User: The target is the HTH-type transcriptional regulator SarZ: MTLANQLCFSVYHASRLFIKFYQQALQPFALTYPQYLVLLALWEEDRQPLHALGEQLDFGSNTLTPLLKRMENKGWLTRQLGSSDHRQLIIQLTEKGRASKTAIFQAIRLCVTQQNIDPERYQSTLKQNHELIATLEKMLD

The starting nanobody, numbered sequentially, is: QVQLQESGGGLVQAGGSLRLSCAASGSSISKYLMTWYRQAPGKQREWVATMAPDGIKIYASSVEGRFTLSRDNAKNTVYLQMNSLKPEDTAVYYCNLDTRKAQYWGQGTQVTVSS

Co-folded model of the target and the binder:
Amino acid sequence: MTLANQLCFSVYHASRLFIKFYQQALQPFALTYPQYLVLLALWEEDRQPLHALGEQLDFGSNTLTPLLKRMENKGWLTRQLGSSDHRQLIIQLTEKGRASKTAIFQAIRLCVTQQNIDPERYQSTLKQNHELIATLEKMLD
Amino acid sequence: QVQLQESGGGLVQAGGSLRLSCAASGSSISKYLMTWYRQAPGKQREWVATMAPDGIKIYASSVEGRFTLSRDNAKNTVYLQMNSLKPEDTAVYYCNLDTRKAQYWGQGTQVTVSS
Repeated sequence: MTLANQLCFSVYHASRLFIKFYQQALQPFALTYPQYLVLLALWEEDRQPLHALGEQLDFGSNTLTPLLKRMENKGWLTRQLGSSDHRQLIIQLTEKGRASKTAIFQAIRLCVTQQNIDPERYQSTLKQNHELIATLEKMLD
Repeated sequence: QVQLQESGGGLVQAGGSLRLSCAASGSSISKYLMTWYRQAPGKQREWVATMAPDGIKIYASSVEGRFTLSRDNAKNTVYLQMNSLKPEDTAVYYCNLDTRKAQYWGQGTQVTVSS
């Protein structure tokens, strides 16, 4: 197995384990991992057009539209036609969505603390992962 | 089958208190997200408060400091203690249980706050 294949499989496996970890931490809020990613994006910048949110999260419209509909039905966000562009849906957090940010982050942090993750090792791994992403993006140009 | 029954609504003067109950059957309230909503005539349903299975409680800004969530797992019941009630709190109050795959609603209980 080539060095590139070993790294690829390692990153793939880590990604799947992260998703499982977050699913456990998010279960009390009845959220899936993709739904949490939508909330993360909106907590950073609320009131985004649907297409901008899809680009930010690398979701196709066929995936994002039904996911947002379910989140709206559960009271996390609203989908509203834009005031200046009636063809564009604007995605906005509800009060429930805004008010839940701290509680959700606390639940994830407590889950991390229970796993005894070393903060310094965590930061080092994050830096290395960012450098890998930048390298891979450059290679795909 | 999951069923929810709200109770404890009624008529109360401004500044008064009521305690709403939401009794569940067919599922344990300790496993799922429990939420109170309210709806006044002609208005959209409004989020009031949410209790997570781990006991974390989240309140709408309009009720924070006045309303308190609690639960009794032995009775499979969630409570909403409503203090310092105002006429704008007048609404039908609904209990919601969310299992990730489905939501369940009670029939609602009327709260009327007179000035």

Expert: All structures and binding effects here are model predictions, and experiments might show something different.

User: What do R100Y and Q103N do in the binder's CDR3?

Expert: Binder Arg100 rests against target Gln27 and Ala30 and makes a backbone hydrogen bond to Lys74. Binder Gln103 touches that lysine and hydrogen-bonds to the target's Asn73 backbone. The variant is predicted to bind far more weakly. It has no reliable pose, and either mutation could be responsible.

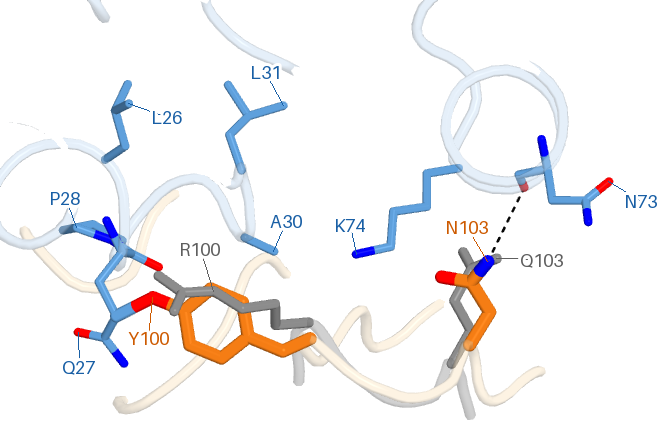
R100Y and Q103N near target Gln27, Asn73 and Lys74, with old side chains gray, new ones orange and target residues blue. In every panel, a dashed line is a polar contact in that particular model; the text goes by what most predictions agree on, which may be fewer bonds.

User: What about D98N with R100E?

Expert: Binder Asp98 touches target Ala30 and forms a salt bridge with Lys74, both also partners of the binder's Arg100. Predicted binding is much weaker, with no dependable pose. Neutralizing the aspartate would remove the salt bridge, which may contribute.

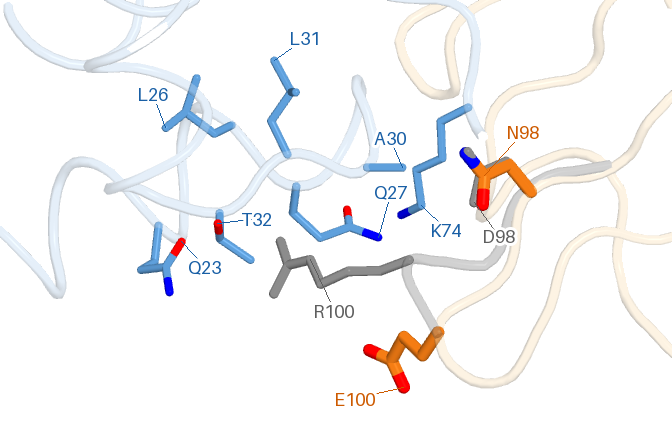
D98N and R100E, overlaid on the parent's pose, near target Ala30 and Lys74.

User: And L33I with T35S, in CDR1?

Expert: Binder Leu33 lies against target Phe29, while binder Thr35 only grazes target Lys96. This variant is predicted to bind about as tightly as the parent, which stays. Both new residues keep those contacts, probably because the swaps preserve their chemistry.

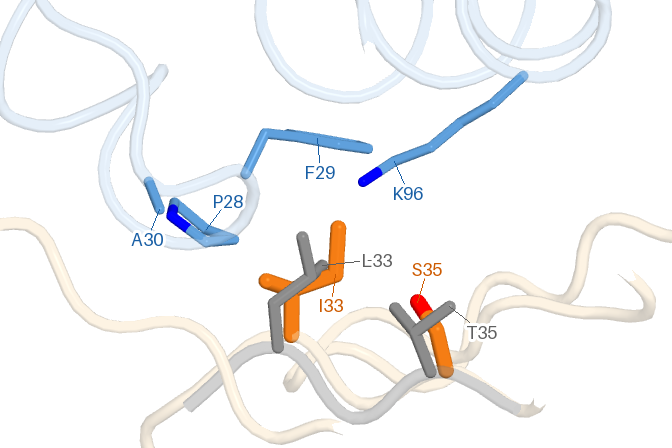
L33I and T35S beside target Phe29 and Lys96.

User: How do I56L and I58F fare in CDR2?

Expert: Binder Ile56 hardly reaches target Ala103, whereas binder Ile58 sits on the target helix at Ala99, Ser100 and Ala103. The pair is predicted to bind far more weakly, and no clear pose emerges. A phenyl ring may be too bulky against that helix, though its effect is not isolated.

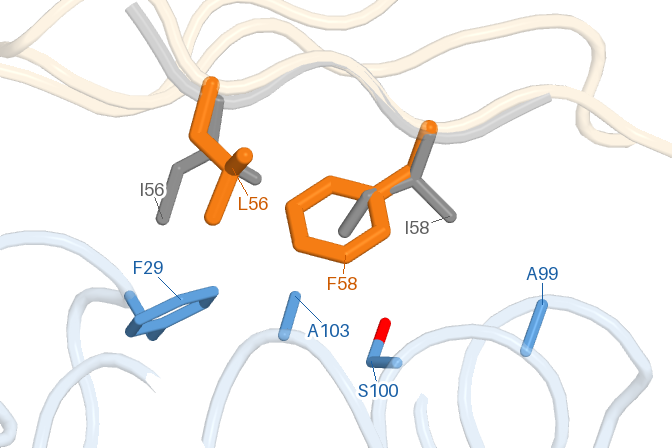
I56L and I58F, overlaid on the parent's pose, by target Ala99, Ser100 and Ala103.

User: What happens with T50K and R100P?

Expert: Binder Thr50, in CDR2, skims target Lys96, and binder Arg100 meets target Gln27, Ala30 and Lys74. Much weaker binding is predicted, without a trustworthy pose. The new lysine might repel Lys96, and proline might distort the backbone that bonds to Lys74.

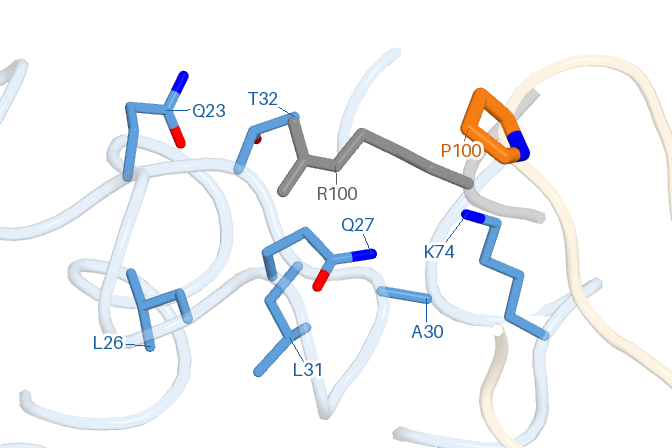
R100P, overlaid on the parent's pose, near target Gln27, Ala30 and Lys74.

User: And R100T with K101D?

Expert: These replace the same arginine and its neighbor Lys101, which only brushes the target's Lys74. The variant is predicted to bind more tightly and becomes the parent. Binder Thr100 gives up the arginine's packing but keeps the backbone hydrogen bond to Lys74, and binder Thr99 adds another. The new Asp101 makes little contact. Removing two positive charges and adding a negative one near a target lysine plausibly helps, but neither mutation can be credited alone.

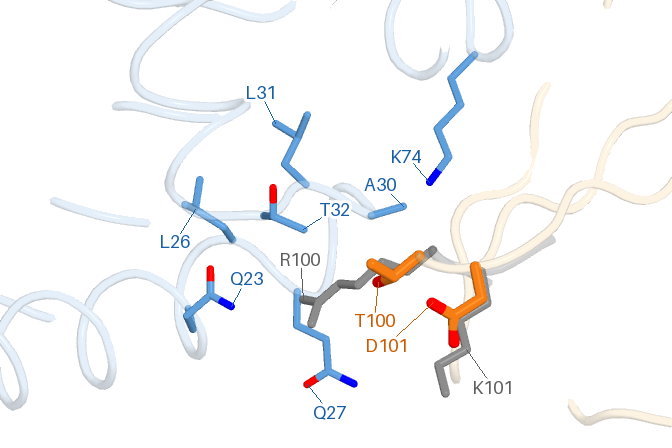
R100T and K101D near target Gln27, Ala30 and Lys74.

User: What do L33Y and T100Y do?

Expert: Binder Leu33 contacts target Phe29, and binder Thr100 has its backbone bond to target Lys74. With both tyrosines, the nanobody is predicted to bind far more weakly and cannot be placed with confidence. Crowding is possible, and both variants carrying Tyr100 fare poorly.

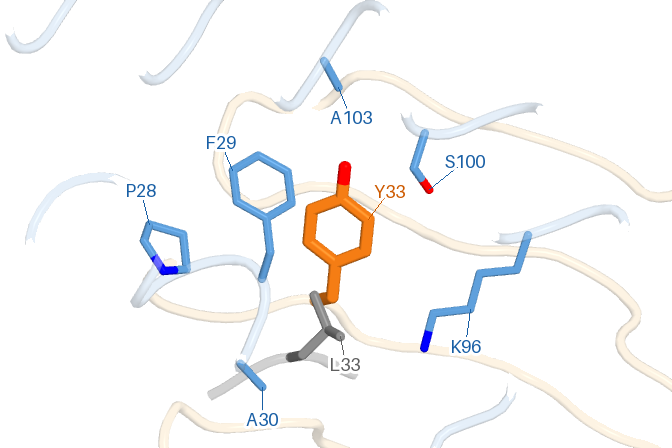
L33Y near target Pro28, Phe29 and Ala30.

User: How about P53S with D98E?

Expert: Binder Pro53, in CDR2, leans on target Pro28, and binder Asp98 pairs with target Lys74. Tighter binding is predicted, so both mutations carry forward. Binder Ser53 forms a backbone-to-backbone hydrogen bond with Pro28. Binder Glu98 touches target Ala30 and Lys74, hydrogen-bonds to Trp76 and makes its salt bridge with Lys96. The binder's Ala52 and Asp54 also settle against target Pro28, and its Leu33 against Ala30. Replacing proline frees a backbone NH, and glutamate reaches farther than aspartate, so either or both may explain the gain.

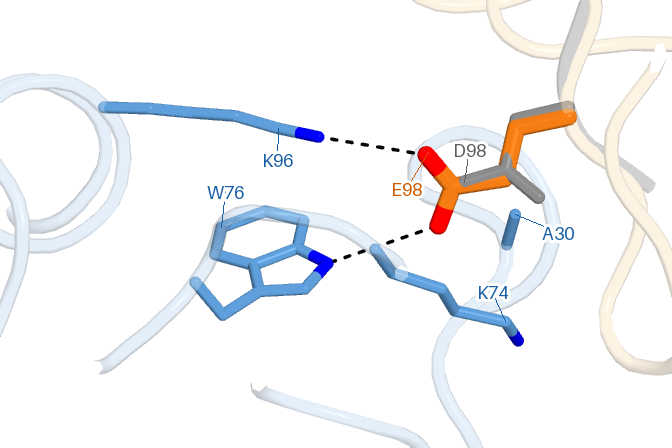
D98E among target Ala30, Lys74, Trp76 and Lys96.

User: And L33I with D54Y?

Expert: Binder Leu33 now touches target Phe29 and Ala30, and binder Asp54 touches target Pro28. This variant is predicted to bind more weakly. The new residues keep those partners and binder Ile56 gains Phe29, but binder Ala52 loses Pro28, while binder Glu98 loses Ala30 and its salt bridge to Lys96. Since L33I appears harmless alongside T35S, the tyrosine may be shifting the interface.

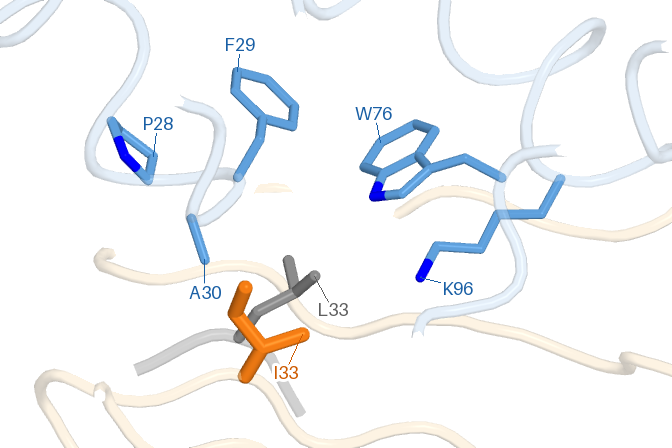
L33I beside target Phe29 and Ala30.

User: What about I56A and T99D?

Expert: Binder Ile56 makes only glancing contact with target Phe29 and Ala103, and binder Thr99 has a backbone hydrogen bond to target Lys74. Predicted to bind more tightly, this variant becomes the parent. Both new residues retain those contacts, and binder Thr100 gains packing against target Leu31. Extra negative charge near Lys74 may help, as may trimming a little-used side chain.

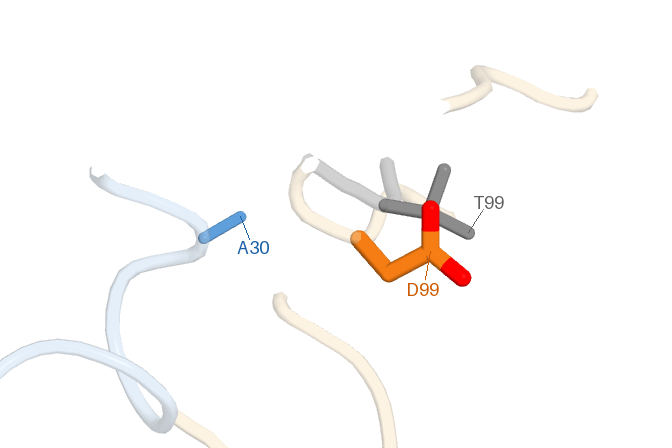
T99D near target Ala30.

User: What comes of L33A with D54N?

Expert: Binder Leu33 covers target Phe29 and Ala30, and binder Asp54 meets target Pro28. Predicted binding is essentially unchanged, and the parent stays. Binder Ala33 keeps only Phe29, which binder Ala56 now also presses against, and binder Asn54 keeps Pro28. Neither the leucine's bulk nor the aspartate's charge seems essential.

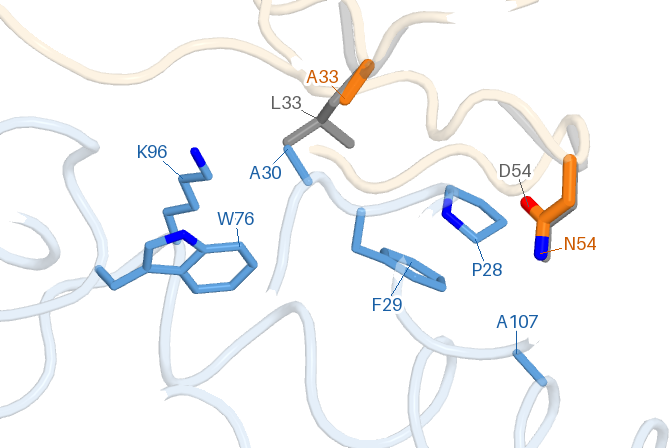
L33A and D54N by target Pro28, Phe29 and Ala30.

User: And T50F with S53L?

Expert: Binder Thr50 scarcely contacts target Lys96, while binder Ser53 touches target Pro28 and bonds to its backbone. The variant is predicted to bind more weakly. Binder Leu53 keeps both interactions, and binder Phe50 reaches target Phe29, Trp76, Lys96 and Ser100. However, binder Ile58 loses Ser100, and binder Thr100 trades target Leu31 for a backbone bond to Arg70. The ring may gain its contacts by displacing others.

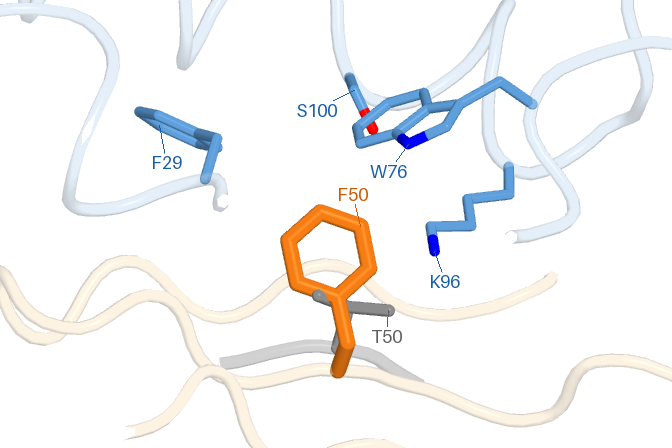
T50F among target Phe29, Trp76, Lys96 and Ser100.

User: What if S53L comes with I58K?

Expert: Binder Ser53 holds target Pro28, and binder Ile58 lies across target Ala99, Ser100 and Ala103. Binding is predicted to be far weaker, with no reliable pose. Because S53L retains its contacts in the previous variant, the likelier cause is a charge placed against a largely nonpolar patch.

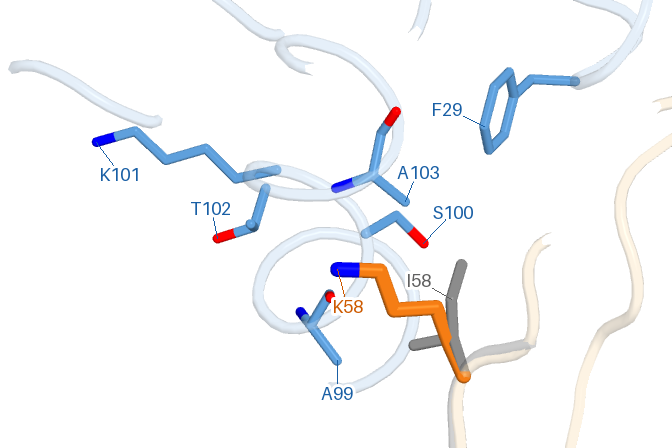
I58K, overlaid on the parent's pose, by target Ala99, Ser100 and Ala103.

User: How do L33E and E98S fare?

Expert: Binder Leu33 rests on target Phe29 and Ala30, and binder Glu98 touches Ala30 and pairs with target Lys96. This variant is predicted to bind much more weakly, and its pose is uncertain. Serine cannot form the salt bridge, and a carboxylate probably suits Phe29 poorly.

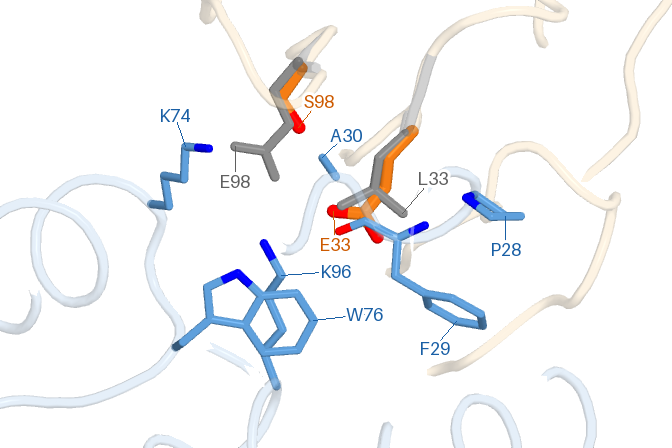
L33E and E98S, overlaid on the parent's pose, near target Phe29, Ala30 and Lys96.

User: And T50Q with D99E?

Expert: Binder Thr50 grazes target Lys96, and binder Asp99 has the backbone bond to target Lys74. Weaker binding is predicted. Binder Gln50 contacts Lys96 and hydrogen-bonds to target Ser100, while binder Glu98 and Asp101 gain salt bridges to target Lys74 and Arg70, respectively. But binder Glu99 loses the backbone bond, and binder Thr100 leaves target Ala30, Leu31 and Thr32. The close fit of CDR3 seems to outweigh the added polar contacts.

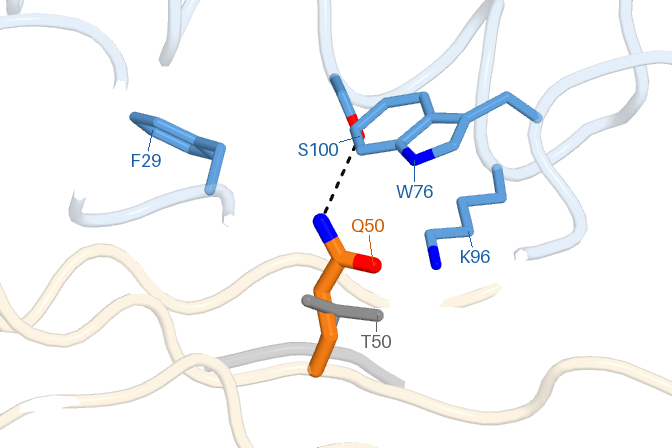
T50Q near target Lys96 and Ser100.

User: Which design is best overall?

Expert: The one carrying P53S, I56A, D98E, T99D, R100T and K101D, which has a confidently modelled interface and is predicted to bind far more tightly than the start: QVQLQESGGGLVQAGGSLRLSCAASGSSISKYLMTWYRQAPGKQREWVATMASDGAKIYASSVEGRFTLSRDNAKNTVYLQMNSLKPEDTAVYYCNLEDTDAQYWGQGTQVTVSS

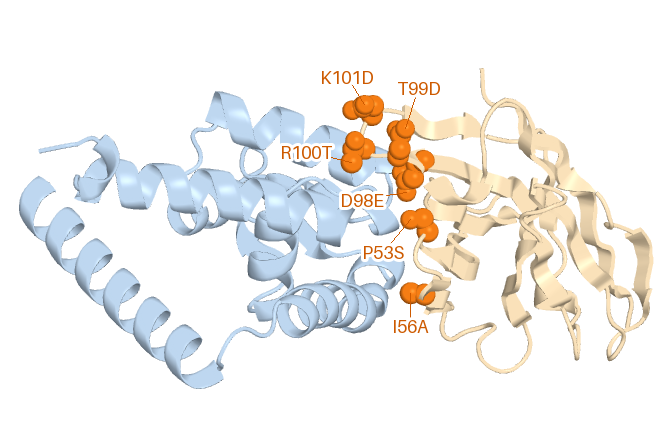
The final complex, with the target pale blue, the binder pale orange and side chains that differ from the start as orange spheres.

User: What does this target want from a binder?

Expert: The predictions favor an acidic, close-fitting CDR3. Binder Glu98 reaches target Lys96, binder Asp99 and Thr100 make backbone hydrogen bonds to target Lys74, and the compact threonine fits against the target's Ala30–Thr32 loop. In CDR2, they favor a small residue with an available backbone at 53, facing target Pro28, and aliphatic Ile58 against the helix. The binder's Gln103 holds target Asn73 and Lys74, while its framework Trp47 and Ser61, never varied, engage the helix around target Glu95.

Binder position 33 tolerates modest nonpolar side chains, and 50 does best as threonine. The predictions disfavor tyrosine at 33 or 100, glutamate at 33, phenylalanine or lysine at 58, and losing the acid at 98, although each of these lessons is inferred from paired mutations.